A proline, the last residue in the target's chain, marks one edge of a site built from loops and the charged faces of neighbouring helices. The target is a bacterial reactive intermediate/imine deaminase, and the binder is a 64-residue minibinder with two helices. All structures and binding effects described here are inferred by computation, not observed in experiments.

Target sequence: MPKEVIKTGKAASGKVPLSQAIRAGGWLFCSGQLPIDPKTGELVPGGVAEQTRRVLENLKAVCEAGGTSLQNAVKVTILMQDLAELQEMNKVFEEYFGVVDPPARTTFQASKIIAGAKLEIELQAFIP

Starting binder: SEERERLEAAYRAEKDNFTEQTRKFRKELEKNGDKSPELEQAARQFQRESKRRIIELVLRIRAA

This is the structural model for those sequences.
């Protein structure tokens, strides 16, 4: 099957040459999501915890539009502005993914994240 | 259809419940200094069952 572009108004989007996700071969490949409120197009206020929740809500919406869920994520990549905030981010991450069978994960500090965001997350999910 | 709408509502509810309960378990574990094997076991069991139900709902929605 060819690739299918996934689009939803319930996650952040922009006027750049990217898709929120691509569905192909039983897999969903999600673009990185920023902690941008899809209703306003603006970065959410608050610290890393609030921004992590917004990012994960955006990814949850993209997964739903792609016919899957965050619980089917197989690999997650996390870009952070400051790794000193890792533990606080992890607490929110655990609220969404739990401790049983969590996805594979890479986390690293980025020199700069778009819009001055504290983090950005991308993922790949199995479509059951 | 009415069945698909019910399944989608149940799916959203189960996902929200997973997040809410996982947060509650973690907060309770922190109050006990991470020294409650019973609470850890309950949290893990809840997560296994909730993840299973989420996957089943996705499959049922796709079939409807």
């Amino acid at each position: 099957m060819p690739k299918e572009v996934i689009k939803t108004g319930k996650a952040a989007s922009g006027k750049v040459p990217l898709s929120q996700a691509i569905r192909a071969g039983g897999w969903l490949f999600c673009s990185g999501q920023l902690p941008i409120d899809p209703k306003t197009g603006e970065l959410v206020p608050g610290g890393v915890a609030e921004q992590t929740r917004r990012v994960l809500e955006n990814l949850k919406a993209v997964c739903e539009a792609g016919g899957t869920s965050l619980q089917n994520a197989v690999k997650v990549t996390i870009l952070m502005q400051d790794l000193a905030e890792l533990q606080e981010m992890n607490k929110v991450f655990e609220e969404y993914f739990g401790v049983v069978d969590p996805p594979a994960r890479t986390t690293f500090q980025a020199s700069k994240i778009i819009a001055g965001a504290k983090l950005e997350i991308e993922l790949q999910a199995f479509i059951p | 259809s009415e069945e698909r709408e019910r399944l989608e509502a149940a799916y959203r509810a189960e996902k929200d419940n997973f997040t809410e309960q996982t947060r509650k378990f973690r907060k309770e574990l922190e109050k006990n200094g991470d020294k409650s094997p019973e609470l850890e076991q309950a949290a893990r069991q809840f997560q296994r069952e909730s993840k299973r139900r989420i996957i089943e709902l996705v499959l049922r929605i796709r079939a409807a």

Mutations are always in the binder, and each design is built on, and compared with, the best design so far.

Q: What does F18Y/R44K/I55L, spanning both helices, do to the starting binder?

A: The calculation disfavors it. The changes are chemically conservative, but neither sequence settles reliably on the target, so there are no contacts to explain the difference.

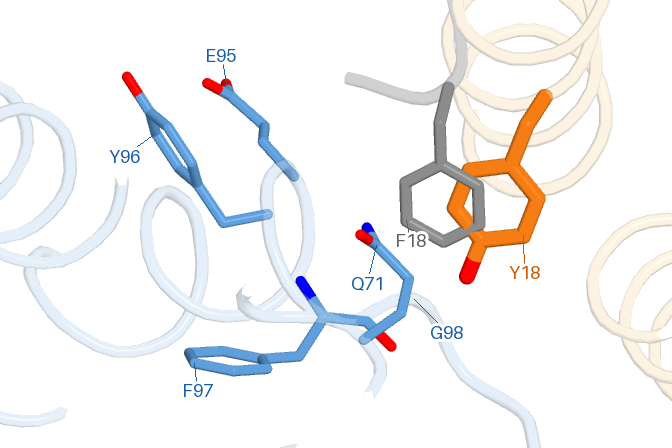
F18Y near target Q71, Y96 and F97, with the old side chain gray, the new one orange and target residues blue. Dashes in these pictures mark polar contacts in a single prediction; only those that persist from model to model count as bonds in the text.

Q: How does R26V, in helix 1, fare?

A: It is expected to be a weaker binder. A long, positive side chain becomes short and nonpolar, but with the placement still uncertain, no particular interaction can be blamed.

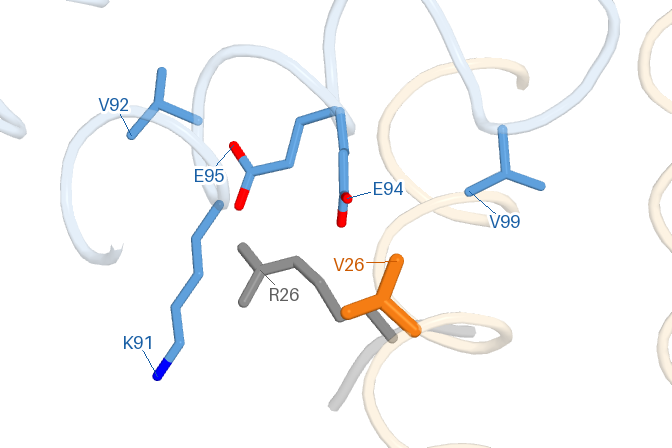
R26V near target K91, E94 and E95.

Q: What follows from R12T in helix 1 together with V58I in helix 2?

A: The modelled interface improves, and this becomes the best design so far. The binder now has a well-defined position, with I58 resting against target T68 and P128, while T12 makes no lasting contact. Isoleucine's extra carbon may help it fit between those residues, though the two mutations cannot be credited separately.

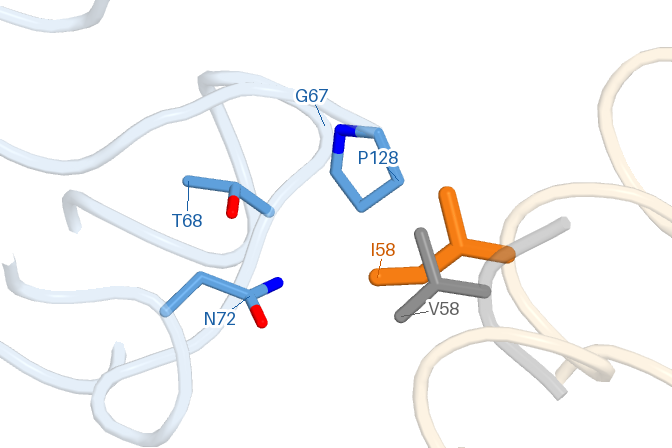
V58I beside target T68 and P128.

Q: What is the effect of R26A/E30T, both in helix 1?

A: This design is less likely to bind, by the model. Binder R26 had formed a salt bridge with target E94, while binder E30 only grazed target K91. Alanine cannot pair with a carboxylate, which may be why the binder's position becomes uncertain.

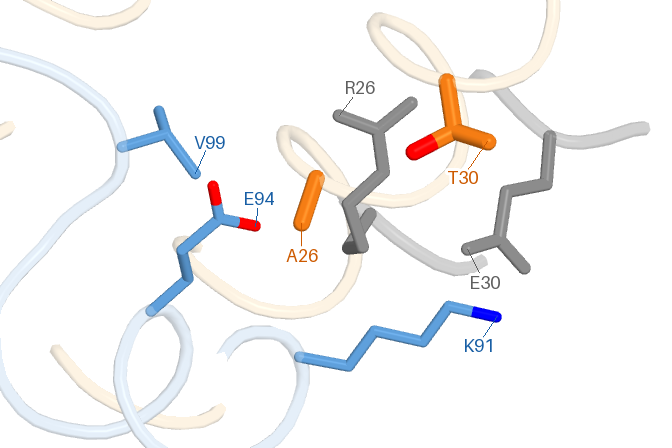
R26A/E30T near target K91 and E94.

Q: And F18Q/I58V, one mutation in each helix?

A: The pair is predicted to destabilize the complex greatly, and no reliable binding mode remains. Binder F18 had lain against target Q71, Y96, F97 and G98, and binder I58 against target T68 and P128. Glutamine lacks the broad aromatic face and valine has less bulk, so two packing sites probably suffer at once.

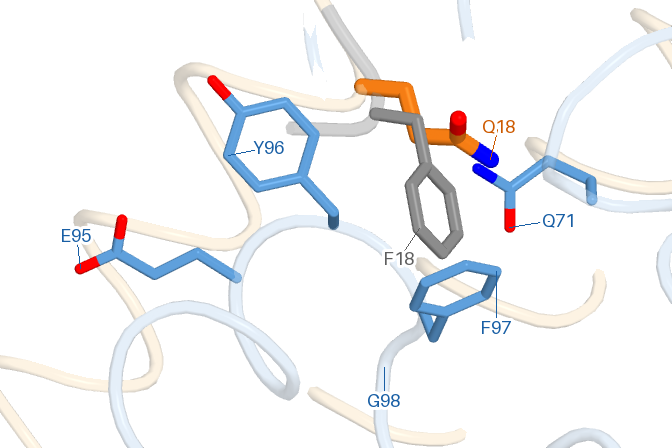
F18Q, laid onto the earlier design's pose, near target Q71, Y96, F97 and G98.

Q: What happens with E30Y alone?

A: It is disfavored by the calculation, which can no longer place the binder with confidence. The glutamate's faint contact with target K91 explains little, although its negative charge may suit that lysine better than a neutral ring does.

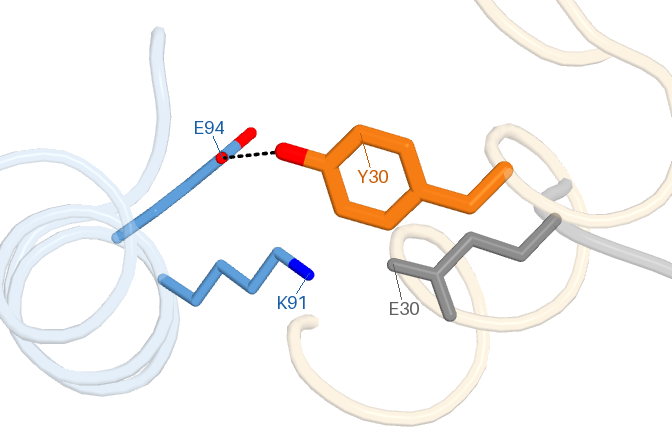
E30Y near target K91 and E94.

Q: How does helix 2 respond to R44W/Q47M?

A: A much weaker binder is expected, with no settled position. Binder R44 had leaned on target V99 and V100. Binder Q47 had touched target G98 and V100 and hydrogen-bonded to the backbone of V99 and V100. Methionine cannot replace those amide bonds, and the bulky tryptophan may add to the cost.

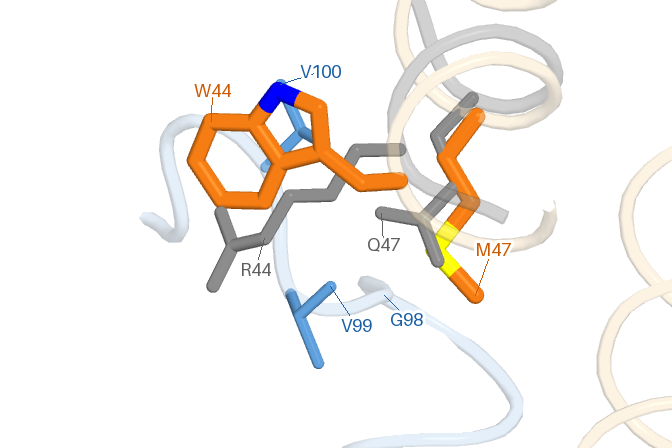
R44W/Q47M along target G98, V99 and V100.

Q: What does I58N do in helix 2?

A: The modelled interface deteriorates, and the docking becomes unreliable. Isoleucine had offered target T68 and P128 a nonpolar surface. Asparagine is polar and less suited to helices, so this single change suggests that the position prefers hydrocarbon.

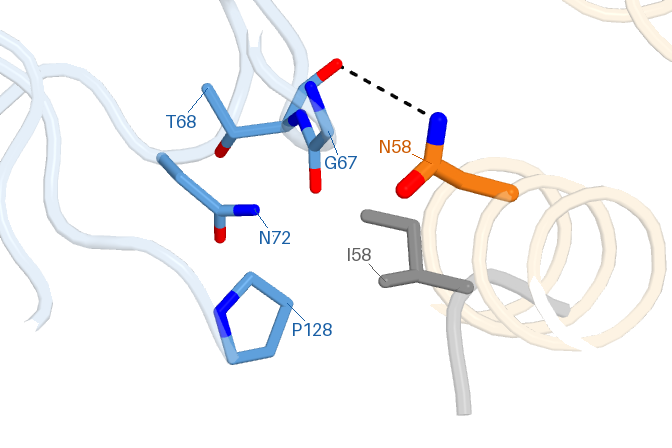
I58N beside target T68 and P128.

Q: What comes of Q47Y/R62F, two aromatic substitutions in helix 2?

A: The calculation strongly disfavors them and finds no dependable placement. Binder Q47 had hydrogen-bonded to the backbone of target V99 and V100, and binder R62 to that of target P128. Phenylalanine has no side-chain donor, and tyrosine's hydroxyl probably sits in the wrong place to stand in for an amide.

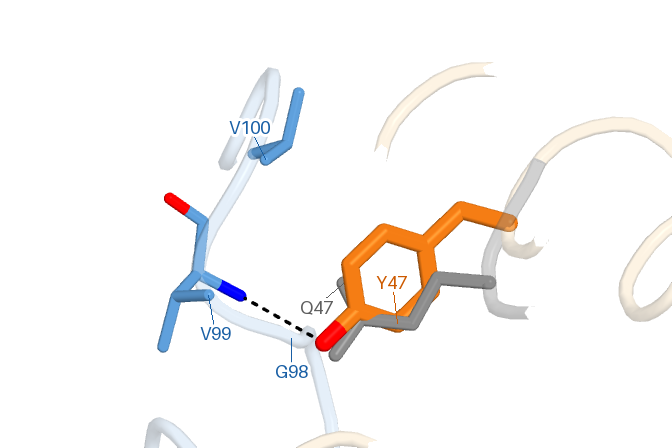
Q47Y next to target G98, V99 and V100.

Q: How does Q47S compare?

A: It is predicted to destabilize the complex, whose arrangement becomes uncertain. Serine can form hydrogen bonds, but is probably too short to reach the backbone of target V99 and V100 as glutamine does. Polarity alone seems insufficient here.

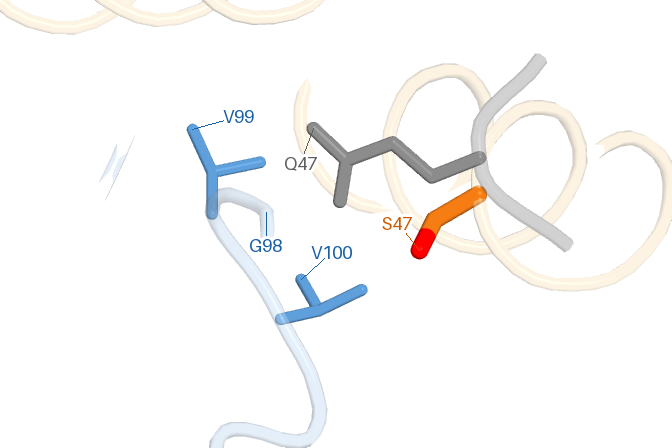
Q47S next to target G98, V99 and V100.

Q: What about T19Y/R23Y in helix 1?

A: By the model, binding becomes less likely, and the binder has no clear position. Binder T19 had nestled against target E95 and Y96. Binder R23 had formed a salt bridge with target E95, despite lying near the positive target R53. The tyrosines remove that charge pair and may crowd the surface.

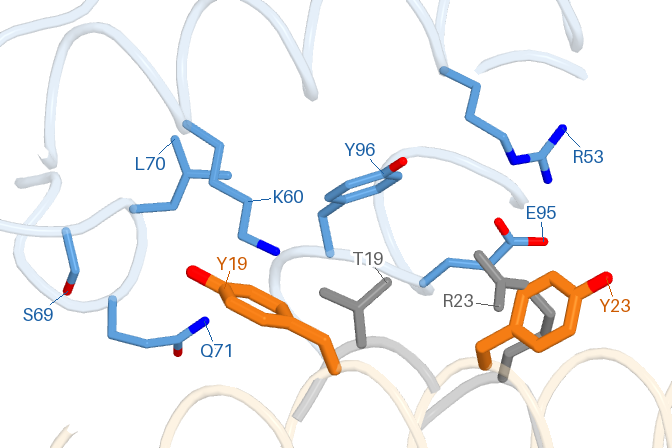
T19Y/R23Y near target R53, E95 and Y96.

Q: What does L59R, toward the end of helix 2, bring?

A: It is expected to be a much stronger binder, and becomes the best design so far. Arginine rests on target P128, as leucine did. Elsewhere, binder Y11 trades a hydrogen bond to the backbone of target T68 for one to target E64, and binder Y11 and I58 both gain contact with target S69. Binder D16 loses its salt bridge to target K60, and binder I55 comes away from target P128. Arginine's charge might suit the carboxylate ending the target chain, but no such salt bridge appears, so the contacts leave the size of the gain unexplained.

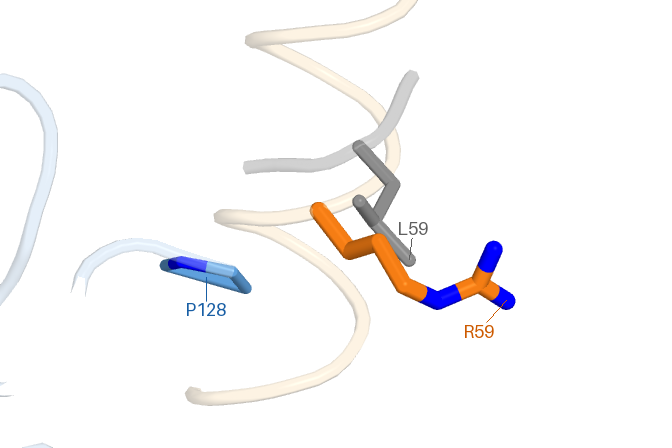
L59R beside target P128.

Q: What results from E49G/K51R, both in helix 2?

A: The modelled interface deteriorates sharply. Position 49 has no persistent target contact either way, but glycine may loosen the helix. Like lysine, binder R51 hydrogen-bonds to the backbone of target F97 and V100, though it exchanges a bond to target D101 for one to target Q71. Binder F18, T22 and R44 lose contact with target Y96, E94 and V99 respectively, while binder I55 returns to target P128.

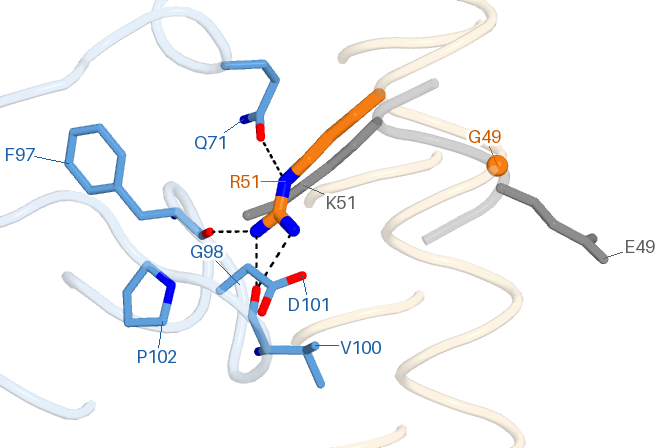
K51R/E49G, with target Q71, F97, V100 and D101.

Q: Where does K15S/I55R/R60Q, across both helices, lead?

A: It is favored by the calculation and becomes the best design so far. Binder K15 had formed a salt bridge with target E64 while lying against the like-charged target K60. Serine instead hydrogen-bonds to target K60, and binder D16 regains its salt bridge there, so relief of repulsion is a plausible benefit, although binder R26 loses its bridge to target E94. Binder R55 only brushes target Q71 and N72, and binder Q60 has no regular contact. No one mutation can take the credit.

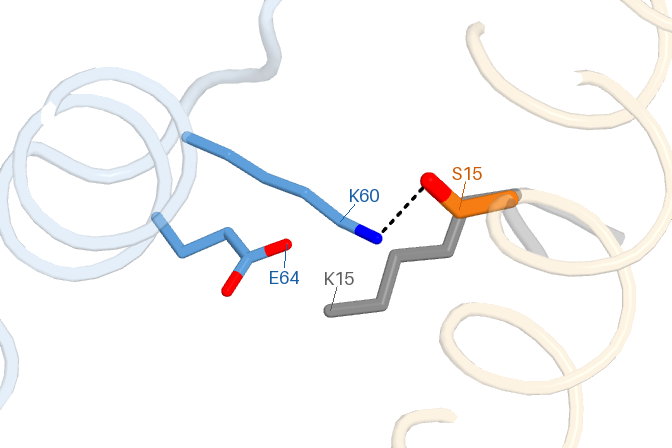
K15S near target K60 and E64.

Q: What does helix 1 make of A10L/T22S/R26V?

A: These mutations are predicted to destabilize the complex substantially. Position 10 stays out of steady contact. Binder S22 touches target E95 but, unlike threonine, misses target E94. Binder V26 removes a like-charge encounter with target K91, but also the salt bridge arginine now makes with target E95. In helix 2, binder I58 and R59 slip from target T68 and P128 respectively. Lost packing and charge pairing probably both contribute.

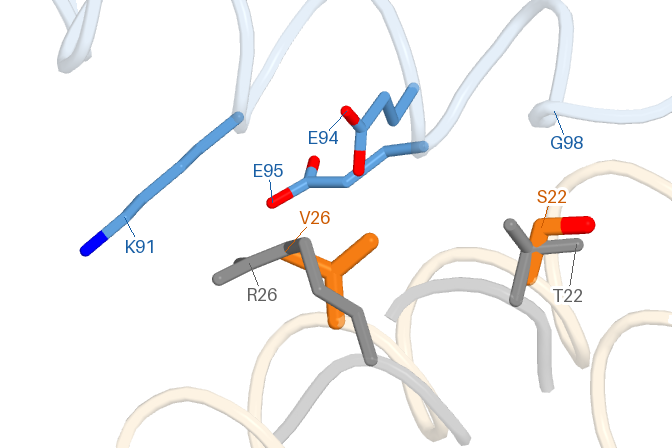
T22S/R26V near target K91, E94 and E95.

Q: What does K51R do by itself?

A: The design is less likely to bind, by the model. Arginine keeps lysine's contact with target Q71 and its bonds to the backbone of target F97 and V100, and even adds a hydrogen bond to target Q71. These contacts do not explain the decline; perhaps lysine's compact tip fits the loop with less strain.

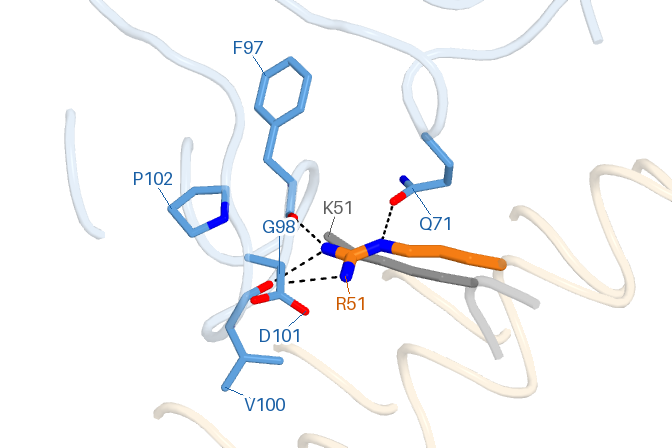
K51R among target Q71, F97 and V100.

Q: How does S15N/F18L/K51Q, involving both helices, turn out?

A: It is heavily disfavored by the calculation, and the binder shifts. Binder N15 touches target E64 instead of bonding to target K60. Binder L18 keeps target Q71 but loses Y96, F97 and G98. Binder Q51 gives up lysine's backbone bonds and merely skims target Q71 and N72. Losing both the ring and the positive tip probably loosens the hold on this loop.

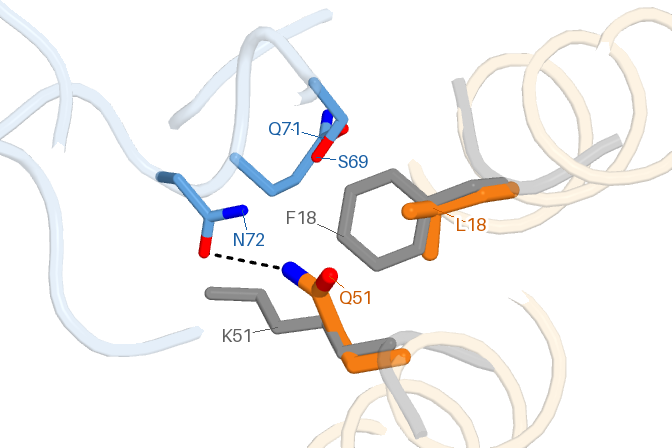
F18L/K51Q near target S69, Q71 and N72, with the old binder laid onto the new pose.

Q: What is the outcome of K24L in helix 1 with K51R in helix 2?

A: A far weaker binder is expected. Binder R51 makes the same contacts as when introduced alone, and binder R26 switches its salt bridge from target E95 to E94. Position 24 has no sustained target contact before or after. The larger decline suggests an added, indirect cost from leucine, perhaps through exposing a greasy side chain.

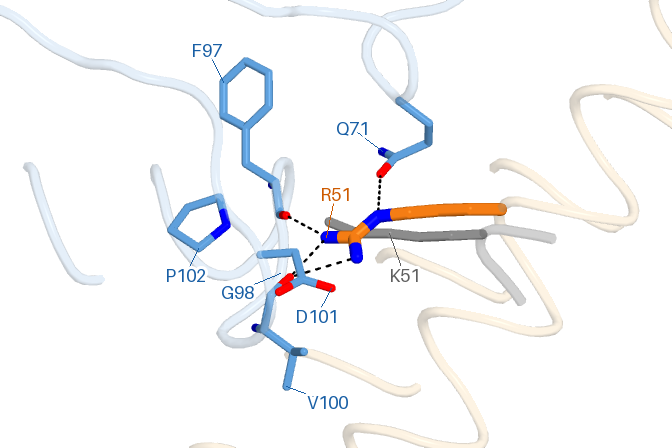
K51R beside target Q71, F97 and V100.

Q: What does I58D/R62M do at the end of helix 2?

A: The modelled interface deteriorates markedly. Binder D58 still touches target T68 and hydrogen-bonds to target S69 and N72, but leaves target P128. Binder M62 lies against target G67 and I127, avoiding arginine's like-charge encounter with target R23 but losing its packing and backbone bond to target P128. The new polar contacts apparently cannot make up for releasing the proline.

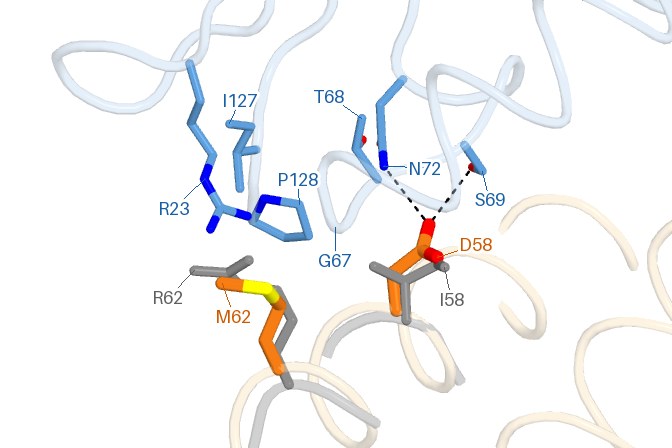
I58D/R62M near target T68, S69, N72, I127 and P128.

The best design overall carries R12T/K15S/I55R/V58I/L59R/R60Q. It is expected to be a much stronger binder than the starting sequence, and its interface is modelled with confidence.

Final binder: SEERERLEAAYTAESDNFTEQTRKFRKELEKNGDKSPELEQAARQFQRESKRRIRELIRQIRAA

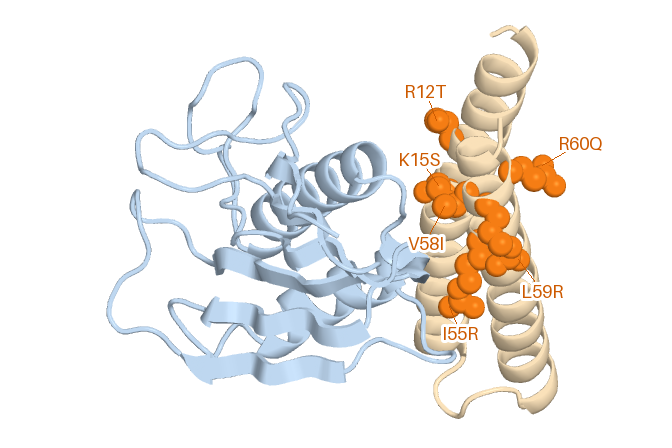
The final complex, with the target pale blue, the binder pale orange and the side chains that differ from the start as orange spheres.

For this target, the predictions favor a hold on the terminal proline and on the loop from F97 to V100. At target P128, they favor nonpolar isoleucine at binder position 58 and arginine at 59 and 62. At the loop, they favor phenylalanine at binder position 18 for packing, with glutamine at 47 and lysine at 51 to reach the backbone.

Along the target's helices, the favored design matches polar groups. Binder R23 and R26 pair with target E95, beside close packing by binder T19 and T22. Binder S15 and D16 meet target K60, and binder Y11 bonds to target E64.

The predictions argue against a polar residue at binder position 58, arginine at 51, tyrosine at 30 and a short substitute for Q47. Designs that give up binder F18 or R26 are also disfavored, and an added hydrogen bond is no guarantee of a better modelled complex.